# A Nanobody against a CopG-Family Ribbon-Helix-Helix Protein, Substitution by Substitution

The target is a ribbon-helix-helix protein of the CopG family from Brevundimonas sp. SPF441, and the binder is a nanobody. The structures and binding effects described here all come from computational prediction; none has been measured. Residues are numbered sequentially along each chain, not by an antibody scheme.

Target sequence: MSDKTHANVAARLPQSVIAGLKAEREALGLRSVSAVVERRLQRCVANGFAAGISRQPLSGSRVDLAFKRHFVDALKEIAKDQQADLGSLIYSATADLRAPSRLEGVSTRSHLSADLSGARAA

Starting nanobody, the first parent sequence: QVQLVESGGGLVQAGGSLRLSCAASRRGVTIIEMAWFRQAPGKEREFVAKIDLLTGSTTYGDSVKGRFTISRDNAEYLVYLQMDSLKPEDTAVYYCAAKVFRPGRPPTDEYDYWGQGTQVTVSS

Folding the sequences together gives this model.
């Protein structure tokens, strides 16, 4: 097994979005930006994307992330079915930086707290 | 469009084991969660187990915890229900159900697709 329990993925994200993800990581006490993004993607896949699926901006900064391999495989199937790329799914999950403030205090979503752990890509 | 086909049902003695399979075929949609439900004659349909296909997270109904295990094939939309230490009370038609990804609206707690069911009968 070469083993990879995790796979690396990338997205282009505006600097304001990257700053928001770093702030969210700190506020939630998560180990990495990958964990923040994985948590958001799981929520979006289960509950829908707030603004739909939007194309990642070409001008965004490249961010490297690590998620569990099975999660990456499922995201690739979704991307294919939606005729989108994986970076655009990641970018679209950042719309919830804006939406989650309206849902502050909803405890039913906390069952996904930090156990989504991807190792961060180094 | 999703079709779900259950298999593996049958007659088994109490204390025995049985493994159910659910094969999903899909076109144009991605399945994100699969579940097993059961319904005995004269009773309401009961949740048995579910698996999140993105994370592998599993959840079980109280009546089957510790006896039943839901799992998946990594390469396929195949989900299994391993049923151990079977009791006559487990006698029911077992249904596979699936939720699919929906990009623009929050999903409901309802499942989008259902199989036709497979009979499990546990004799004493």
């Amino acid at each position: 097994m070469s083993d990879k329990t995790h796979a690396n993925v990338a997205a282009r994200l505006p600097q304001s979005v990257i700053a928001g993800l770093k702030a969210e990581r700190e506020a939630l006490g998560l180990r990495s930006v990958s964990a923040v993004v994985e948590r958001r993607l799981q929520r979006c896949v289960a509950n829908g994307f707030a603004a739909g699926i939007s194309r990642q901006p070409l001008s965004g900064s490249r961010v490297d992330l690590a998620f569990k391999r099975h999660f990456v495989d499922a995201l690739k199937e979704i991307a294919k079915d939606q005729q989108a790329d994986l970076g655009s799914l990641i970018y679209s999950a950042t719309a919830d930086l804006r939406a989650p403030s309206r849902l502050e205090g909803v405890s039913t979503r906390s069952h996904l707290s930090a156990d989504l752990s991807g190792a961060r890509a180094a | 469009q999703v079709q779900l086909v259950e298999s593996g049902g049958g007659l088994v003695q109490a204390g025995g084991s049985l493994r159910l399979s659910c094969a999903a075929s899909r076109r144009g949609v991605t399945i994100i969660e699969m579940a097993w439900f059961r319904q005995a004659p004269g009773k309401e349909r009961e949740f048995v187990a579910k698996i999140d296909l993105l994370t592998g997270s599993t959840t079980y109904g109280d009546s089957v915890k510790g006896r039943f295990t839901i799992s998946r094939d990594n390469a396929e939309y195949l989900v299994y229900l391993q049923m151990d230490s079977l009791k006559p009370e487990d006698t029911a038609v077992y249904y596979c159900a699936a939720k699919v990804f929906r990009p623009g609206r929050p999903p409901t707690d309802e499942y989008d697709y259902w199989g036709q069911g497979t009979q499990v009968t546990v004799s004493s």

## I32W

Ile32 sits in CDR1 of the nanobody. This substitution replaces its branched, nonpolar side chain with the larger aromatic one of tryptophan. The parent sequence has no reliably predicted pose on the target, so what Ile32 touches is unknown.

The design is expected to be a weaker binder than the parent sequence, which stays unchanged. Trp32 has no trustworthy pose either, so the contacts cannot explain the drop.

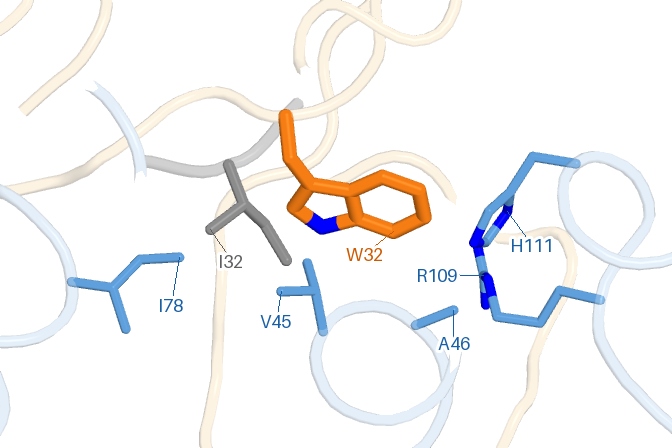
I32W in close-up, with the old side chain in gray, the new one in orange and target residues Val45, Ala46, Ile78, Arg109 and His111 in blue. Here and below, any dashes link polar atoms that lie close in one sampled model; only those that persist from model to model count as bonds in the text.

## T30D

Thr30 is also in CDR1. Aspartate is of similar size but brings a negative charge in place of a neutral hydroxyl group. The partners of Thr30 are still unknown, because the parent sequence is the same uncertainly placed nanobody.

Again the prediction goes down: this is expected to be a weaker binder, and the parent sequence is kept. Asp30 cannot be placed with confidence, so the reason remains open.

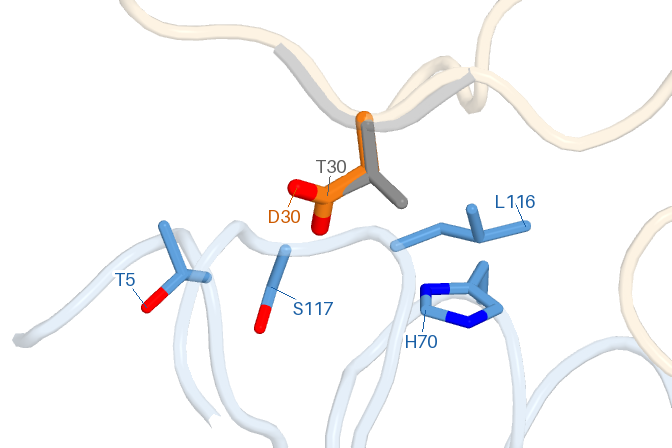
T30D in close-up, with the old binder laid onto the new pose and target residues Thr5, His70, Leu116 and Ser117 drawn.

## G56L

Gly56 lies in CDR2 and has no side chain to offer. Leucine adds a medium-sized nonpolar one. What the loop touches around Gly56 cannot be read from the parent's uncertain pose.

The design is expected to be a much stronger binder, and it becomes the new parent sequence. Leu56 now rests against the target's His70. A likely reason is that leucine supplies a nonpolar surface where glycine has none.

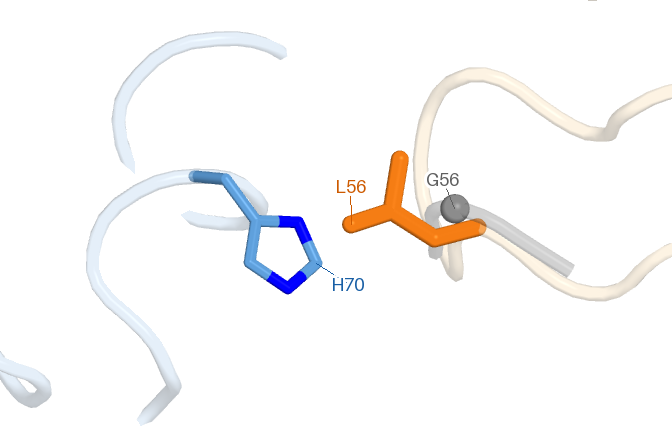
G56L in close-up, with target residue His70 drawn.

## S57E

Next to the new leucine in CDR2 is Ser57, which makes no lasting contact with the target. Glutamate is longer and negatively charged.

Little changes: the design is expected to bind about as well as the parent sequence, which is retained. Glu57 finds no stable partner on the target either, which fits the flat result. Elsewhere, the binder's Pro107 comes to pack against the target's Ala46, with no clear predicted benefit.

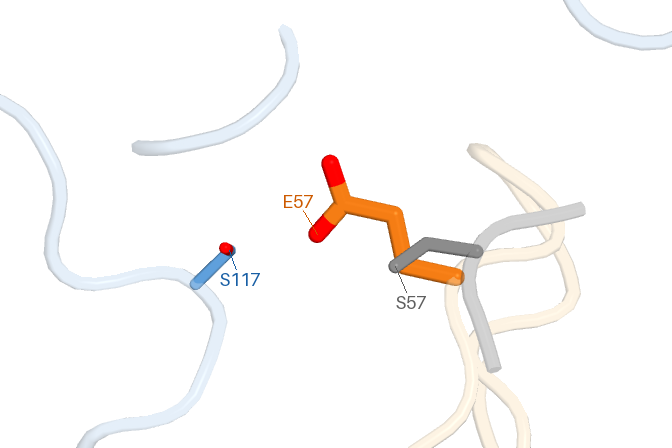
S57E in close-up, with target residue Ser117 drawn.

## T30K + D109I

This design changes two loops. In CDR1, Thr30 packs against the target's Glu77 and Ile78 and hydrogen-bonds to its Asp81; lysine is longer and positively charged. In CDR3, Asp109 has no lasting target contact, and isoleucine swaps its charge for a nonpolar side chain.

The pair is expected to be a much weaker binder, so the parent sequence stands. Lys30 does form a salt bridge with Glu77 and packs on Ala74, Glu77 and Ile78, but the hydrogen bond to Asp81 is gone. Ile109 still touches nothing steadily. The binder's Lys99 gains a hydrogen bond to the backbone of Ala46, while its Arg26 and Tyr77 lose their contacts with Glu77 and its Pro107 loses Asn47. Perhaps the new charge gains less at Glu77 than it displaces, though the pair does not show which substitution does the harm.

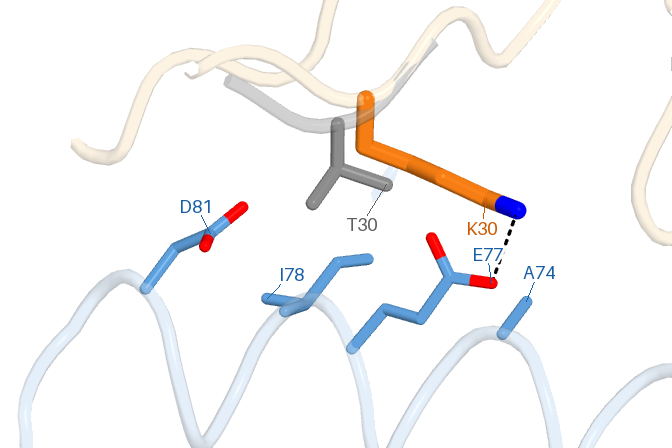
T30K in close-up, with target residues Ala74, Glu77, Ile78 and Asp81 drawn.

## L53Y + P107L

Leu53, in CDR2, has no stable target contact; tyrosine adds an aromatic ring with a polar hydroxyl group. Pro107, in CDR3, packs against the target's Asn47; leucine is a more flexible nonpolar residue.

Together they are expected to make a stronger binder, and this design becomes the parent sequence. Tyr53 only grazes His70 and Ala74. Leu107 packs on Ala46 and forms a backbone-to-backbone hydrogen bond with it, while Arg26 no longer packs on Glu77. Leucine's nonpolar side chain plausibly suits the small, nonpolar alanine, but the two substitutions are not tested apart.

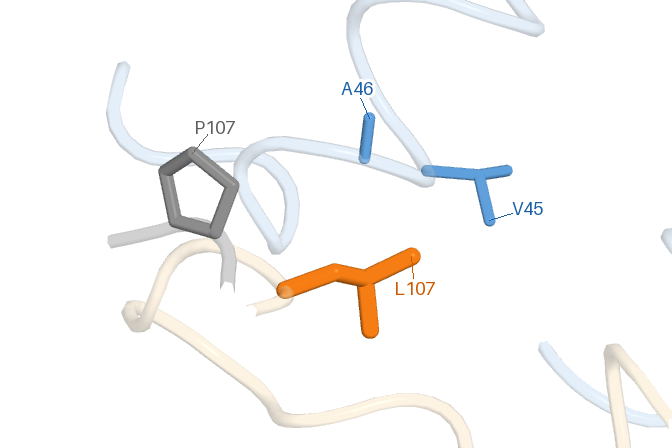
P107L in close-up, with the old binder laid onto the new pose and target residues Val45 and Ala46 drawn.

## V29Y + R102N

Val29 in CDR1 brushes the target's Asp81, and Arg102 in CDR3 brushes its Gly48. Tyrosine makes position 29 larger and aromatic; asparagine makes position 102 shorter and uncharged.

The design is expected to be a weaker binder, and the parent sequence remains. Both new residues make the same light contacts as the old ones, but the whole pose shifts. Leu54 gains packing on the target's Leu75, and Pro103 a backbone-to-backbone hydrogen bond with Phe49. In exchange, Phe101 loses its packing on Gly48, and the backbone hydrogen bonds from Gly104 to Gly48 and from Leu107 to Ala46 disappear. Those losses may outweigh the gains; which substitution causes the shift is unclear.

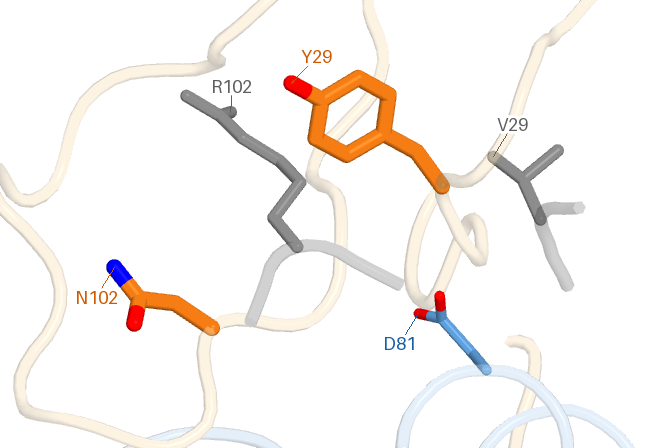
V29Y and R102N in close-up, with target residue Asp81 drawn.

## T30N

In the current parent sequence, Thr30 is well connected. Its side chain hydrogen-bonds to the backbone of Glu77 and Ile78 and to Asp81, its own backbone also bonds to Asp81, and it packs on Glu77 and Ile78. Asparagine is slightly larger, still polar and still uncharged.

No real difference is predicted: the design is expected to match the parent sequence, which is not replaced. Asn30 keeps hydrogen bonds to the backbone of Glu77 and to Asp81, and packs on Ile78 and Asp81. Another small, polar side chain can probably do much of threonine's work here.

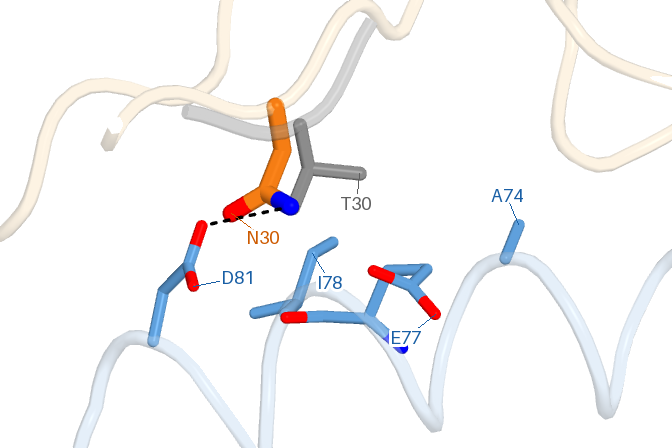
T30N in close-up, with target residues Ala74, Glu77, Ile78 and Asp81 drawn.

## R102I

Arg102, which only skims Gly48, is now changed on its own. Isoleucine removes the positive charge and leaves a shorter, nonpolar side chain.

This design is expected to be a much weaker binder, so the parent sequence is unchanged. Ile102 touches Gly48 as lightly as arginine did, so its own contact explains nothing. The pose does shift, however, and Leu107 loses its backbone hydrogen bond with Ala46, which may account for part of the drop.

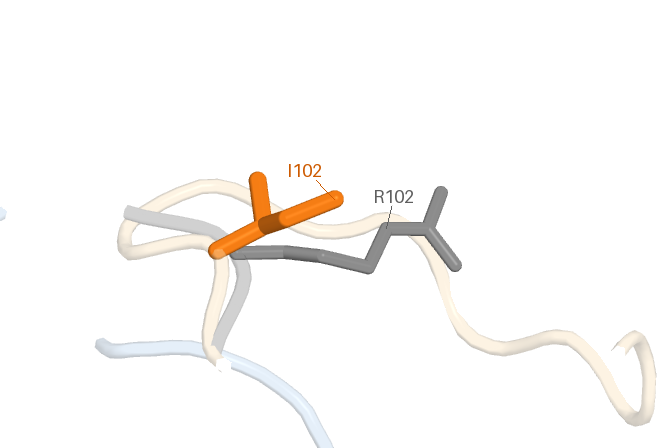
R102I in close-up, with the old binder laid onto the new pose and no target residue near enough to be drawn.

## P103M

Pro103, in CDR3, packs against the target's Gln82. Methionine is longer, flexible and nonpolar.

The design is expected to be neither a stronger nor a weaker binder, and the parent sequence stays. Met103 keeps Gln82 and adds Phe49 and Ile53. Why this wider contact brings no predicted gain is not evident from the pose.

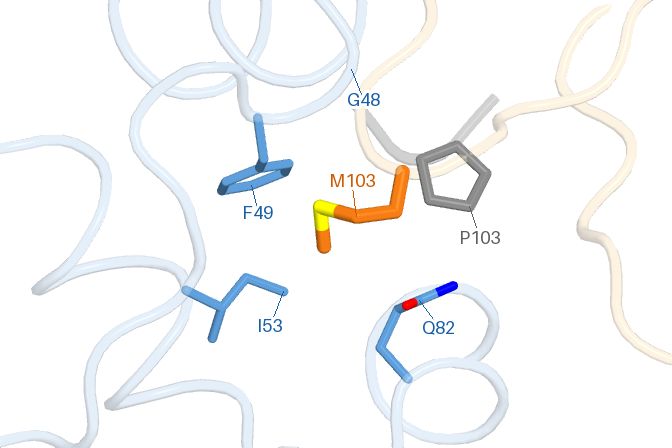
P103M in close-up, with target residues Gly48, Phe49, Ile53 and Gln82 drawn.

## R102T

Position 102 is tried again, this time with threonine, which is small, polar and uncharged. The arginine it replaces still makes only a glancing contact with Gly48.

The predicted binding is about level with that of the parent sequence, which is kept. Thr102 makes the same faint contact. Arginine's charge therefore seems to matter little at this position.

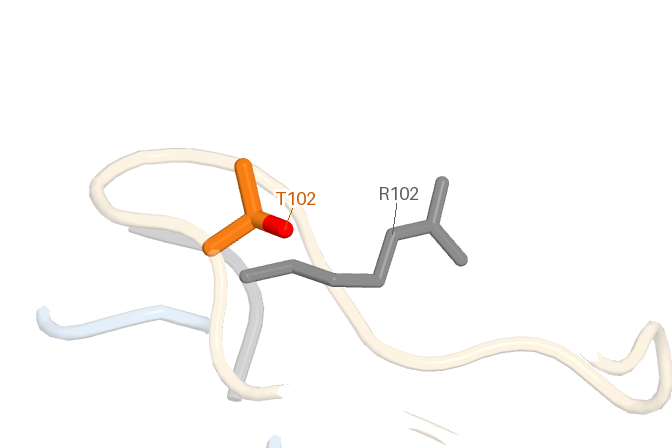
R102T in close-up, with no target residue near enough to be drawn.

## R26Y

Arg26, in CDR1, forms a salt bridge with the target's Glu77. Tyrosine is aromatic and carries no charge.

The design is expected to be a weaker binder, and the parent sequence holds. Tyr26 has no lasting contact with the target. The simplest inference is that a neutral side chain cannot replace the attraction between arginine and glutamate.

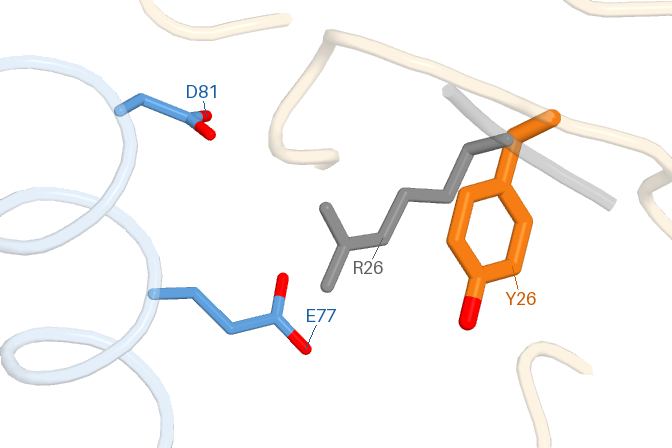
R26Y in close-up, with target residues Glu77 and Asp81 drawn.

## F101T

Phe101, in CDR3, packs against five target residues: Val45, Gly48, Phe49, Ile78 and Gln82. Threonine is much smaller and partly polar.

The design is expected to be a much weaker binder, so the parent sequence is retained. Thr101 reaches only Ile78, and the binder's Leu54 also loses its packing on Ala74. Threonine is probably too small to cover the surface that phenylalanine covers.

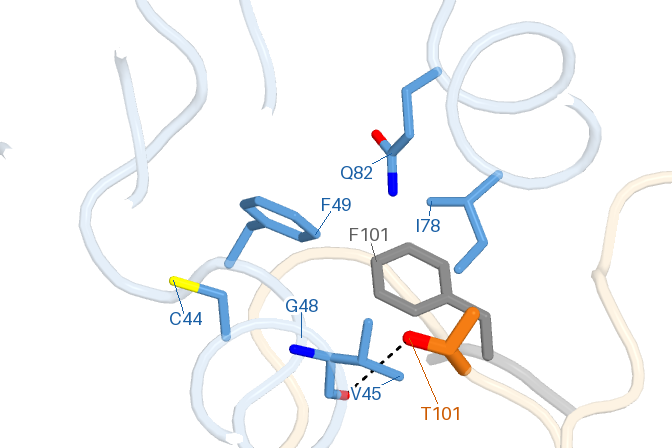
F101T in close-up, with target residues Cys44, Val45, Gly48, Phe49, Ile78 and Gln82 drawn.

## T30W + R102S

Thr30, with its hydrogen bonds to Glu77, Ile78 and Asp81, gives way to the large aromatic tryptophan. Arg102, with its faint touch on Gly48, gives way to the small, polar serine.

This design is expected to be a much weaker binder, and the parent sequence is not replaced. Trp30 packs on Ala74 and Glu77 but makes none of threonine's hydrogen bonds, while Ser102 still just grazes Gly48. In CDR2, Leu54 trades Ala74 for Leu75 and loses its backbone hydrogen bond to His70, though Thr55 gains one. The bulk and limited polarity of tryptophan are a plausible cause, but the pair leaves this unproven.

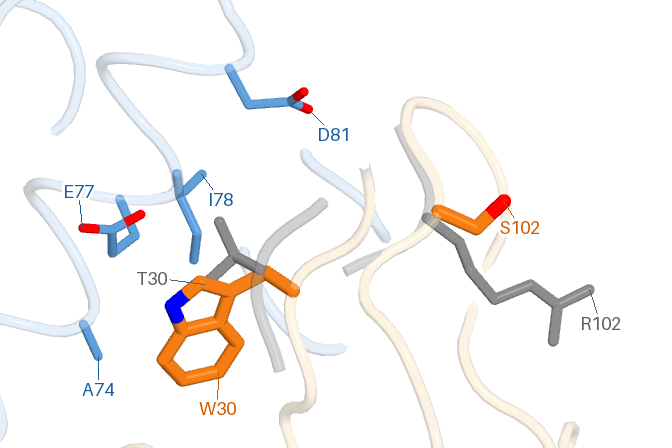
T30W and R102S in close-up, with target residues Ala74, Glu77, Ile78 and Asp81 drawn.

## Y53S + F101M

Tyr53 lightly touches His70 and Ala74; serine is small and polar. Phe101 has its five packing partners; methionine is nonpolar and fairly large, but not aromatic.

The pair is expected to be a much weaker binder, leaving the parent sequence in place. Ser53 keeps the same light touches and Met101 the same five partners. Thr30 loses its packing on Glu77, and Pro103 its packing on Gln82. These modest losses hardly explain so large a drop; the missing aromatic ring at position 101 may contribute.

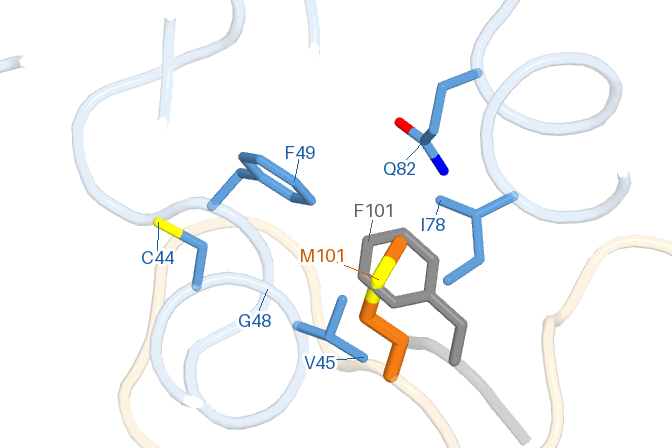
F101M in close-up, with target residues Cys44, Val45, Gly48, Phe49, Ile78 and Gln82 drawn.

## F101G

Here Phe101 alone becomes glycine, which removes the side chain that packs on Val45, Gly48, Phe49, Ile78 and Gln82.

The design is expected to be a much weaker binder, and the parent sequence stays. The model no longer places Gly101 reliably. With no side chain, glycine cannot supply the packing that phenylalanine provides.

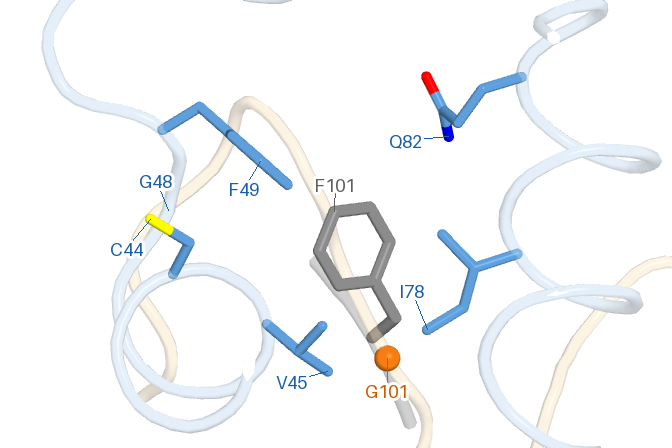
F101G in close-up, with target residues Cys44, Val45, Gly48, Phe49, Ile78 and Gln82 drawn.

## R102I + P103L

Two neighbors in CDR3 change together. Arg102, grazing Gly48, becomes isoleucine once more, and Pro103, packed on Gln82, becomes leucine, so both positions now carry branched nonpolar side chains.

The design is expected to be a stronger binder and becomes the parent sequence. Ile102 still only skims Gly48, while Leu103 moves from Gln82 to pack on the target's Ile53. Contact between two nonpolar side chains may help. Since R102I alone is predicted to do much worse, its effect appears to depend on residue 103; P103L is not tried alone.

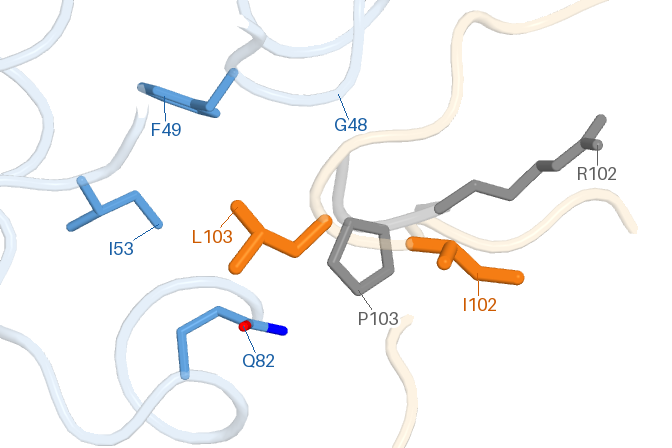
R102I and P103L in close-up, with target residues Gly48, Phe49, Ile53 and Gln82 drawn.

## V29I + F101R

Val29, which brushes Asp81, becomes the slightly larger isoleucine. Phe101, packed on its five target residues, becomes arginine, which is long and positively charged.

This design is expected to be a much weaker binder, and the parent sequence is kept. Neither new residue has a dependable pose. A charged side chain probably suits the largely nonpolar surface under position 101 poorly, although V29I is not tested separately.

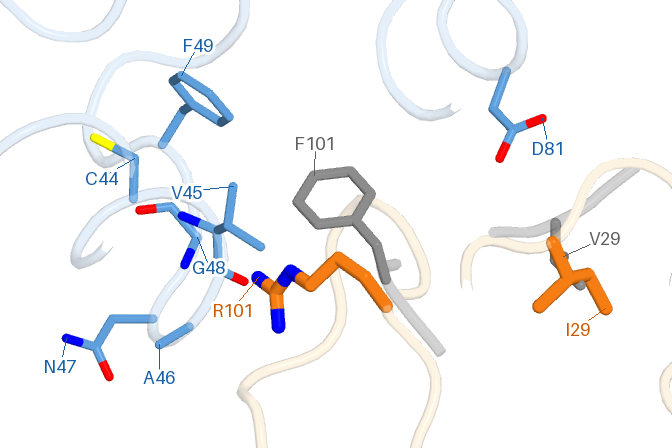
V29I and F101R in close-up, with target residues Cys44, Val45, Ala46, Asn47, Gly48, Phe49 and Asp81 drawn.

## The final sequence

The best design overall is the one that gained R102I + P103L. It also carries G56L, L53Y and P107L, is expected to be a much stronger binder than the starting nanobody, and has a confidently predicted interface.

Final nanobody: QVQLVESGGGLVQAGGSLRLSCAASRRGVTIIEMAWFRQAPGKEREFVAKIDYLTLSTTYGDSVKGRFTISRDNAEYLVYLQMDSLKPEDTAVYYCAAKVFILGRPLTDEYDYWGQGTQVTVSS

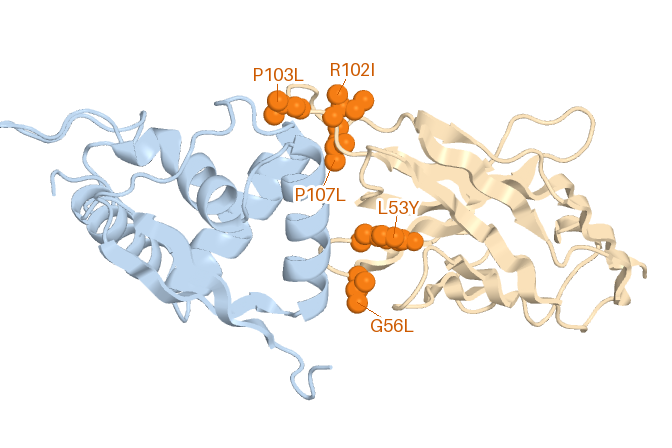
The whole final complex, with the target in pale blue, the binder in pale orange and the side chains that differ from the start shown as orange spheres.

## What this target wants from a binder

The predictions favor a large aromatic side chain at position 101, set against the target's Val45, Gly48, Phe49, Ile78 and Gln82. Threonine and glycine are each much worse there, as are methionine and arginine, though those two are tried only alongside other substitutions.

Beside it, CDR1 meets a polar, acidic edge. Position 30 favors a small, uncharged polar residue, threonine or asparagine, that can hydrogen-bond around Glu77, Ile78 and Asp81. Aspartate looks worse, but only in the starting nanobody; lysine and tryptophan fail only in pairs. Arg26 is worth keeping for its salt bridge with Glu77.

In CDR2, leucine at position 56 is clearly favored over glycine, against His70. Leu54 packs on Val45, Phe71 and Ala74 in the final model, but no substitution tests it.

In CDR3, leucine at position 107 suits Ala46, and leucine at 103 suits Ile53, although each arrives with a partner and cannot claim the whole gain. Position 102 tolerates threonine, while isoleucine is favored only together with Leu103.

What to avoid, then, is shrinking or charging position 101, giving up the hydrogen bonds at position 30, and neutralizing Arg26. Extra contacts alone are a poor guide: P103M and T30K both gain some without any predicted improvement.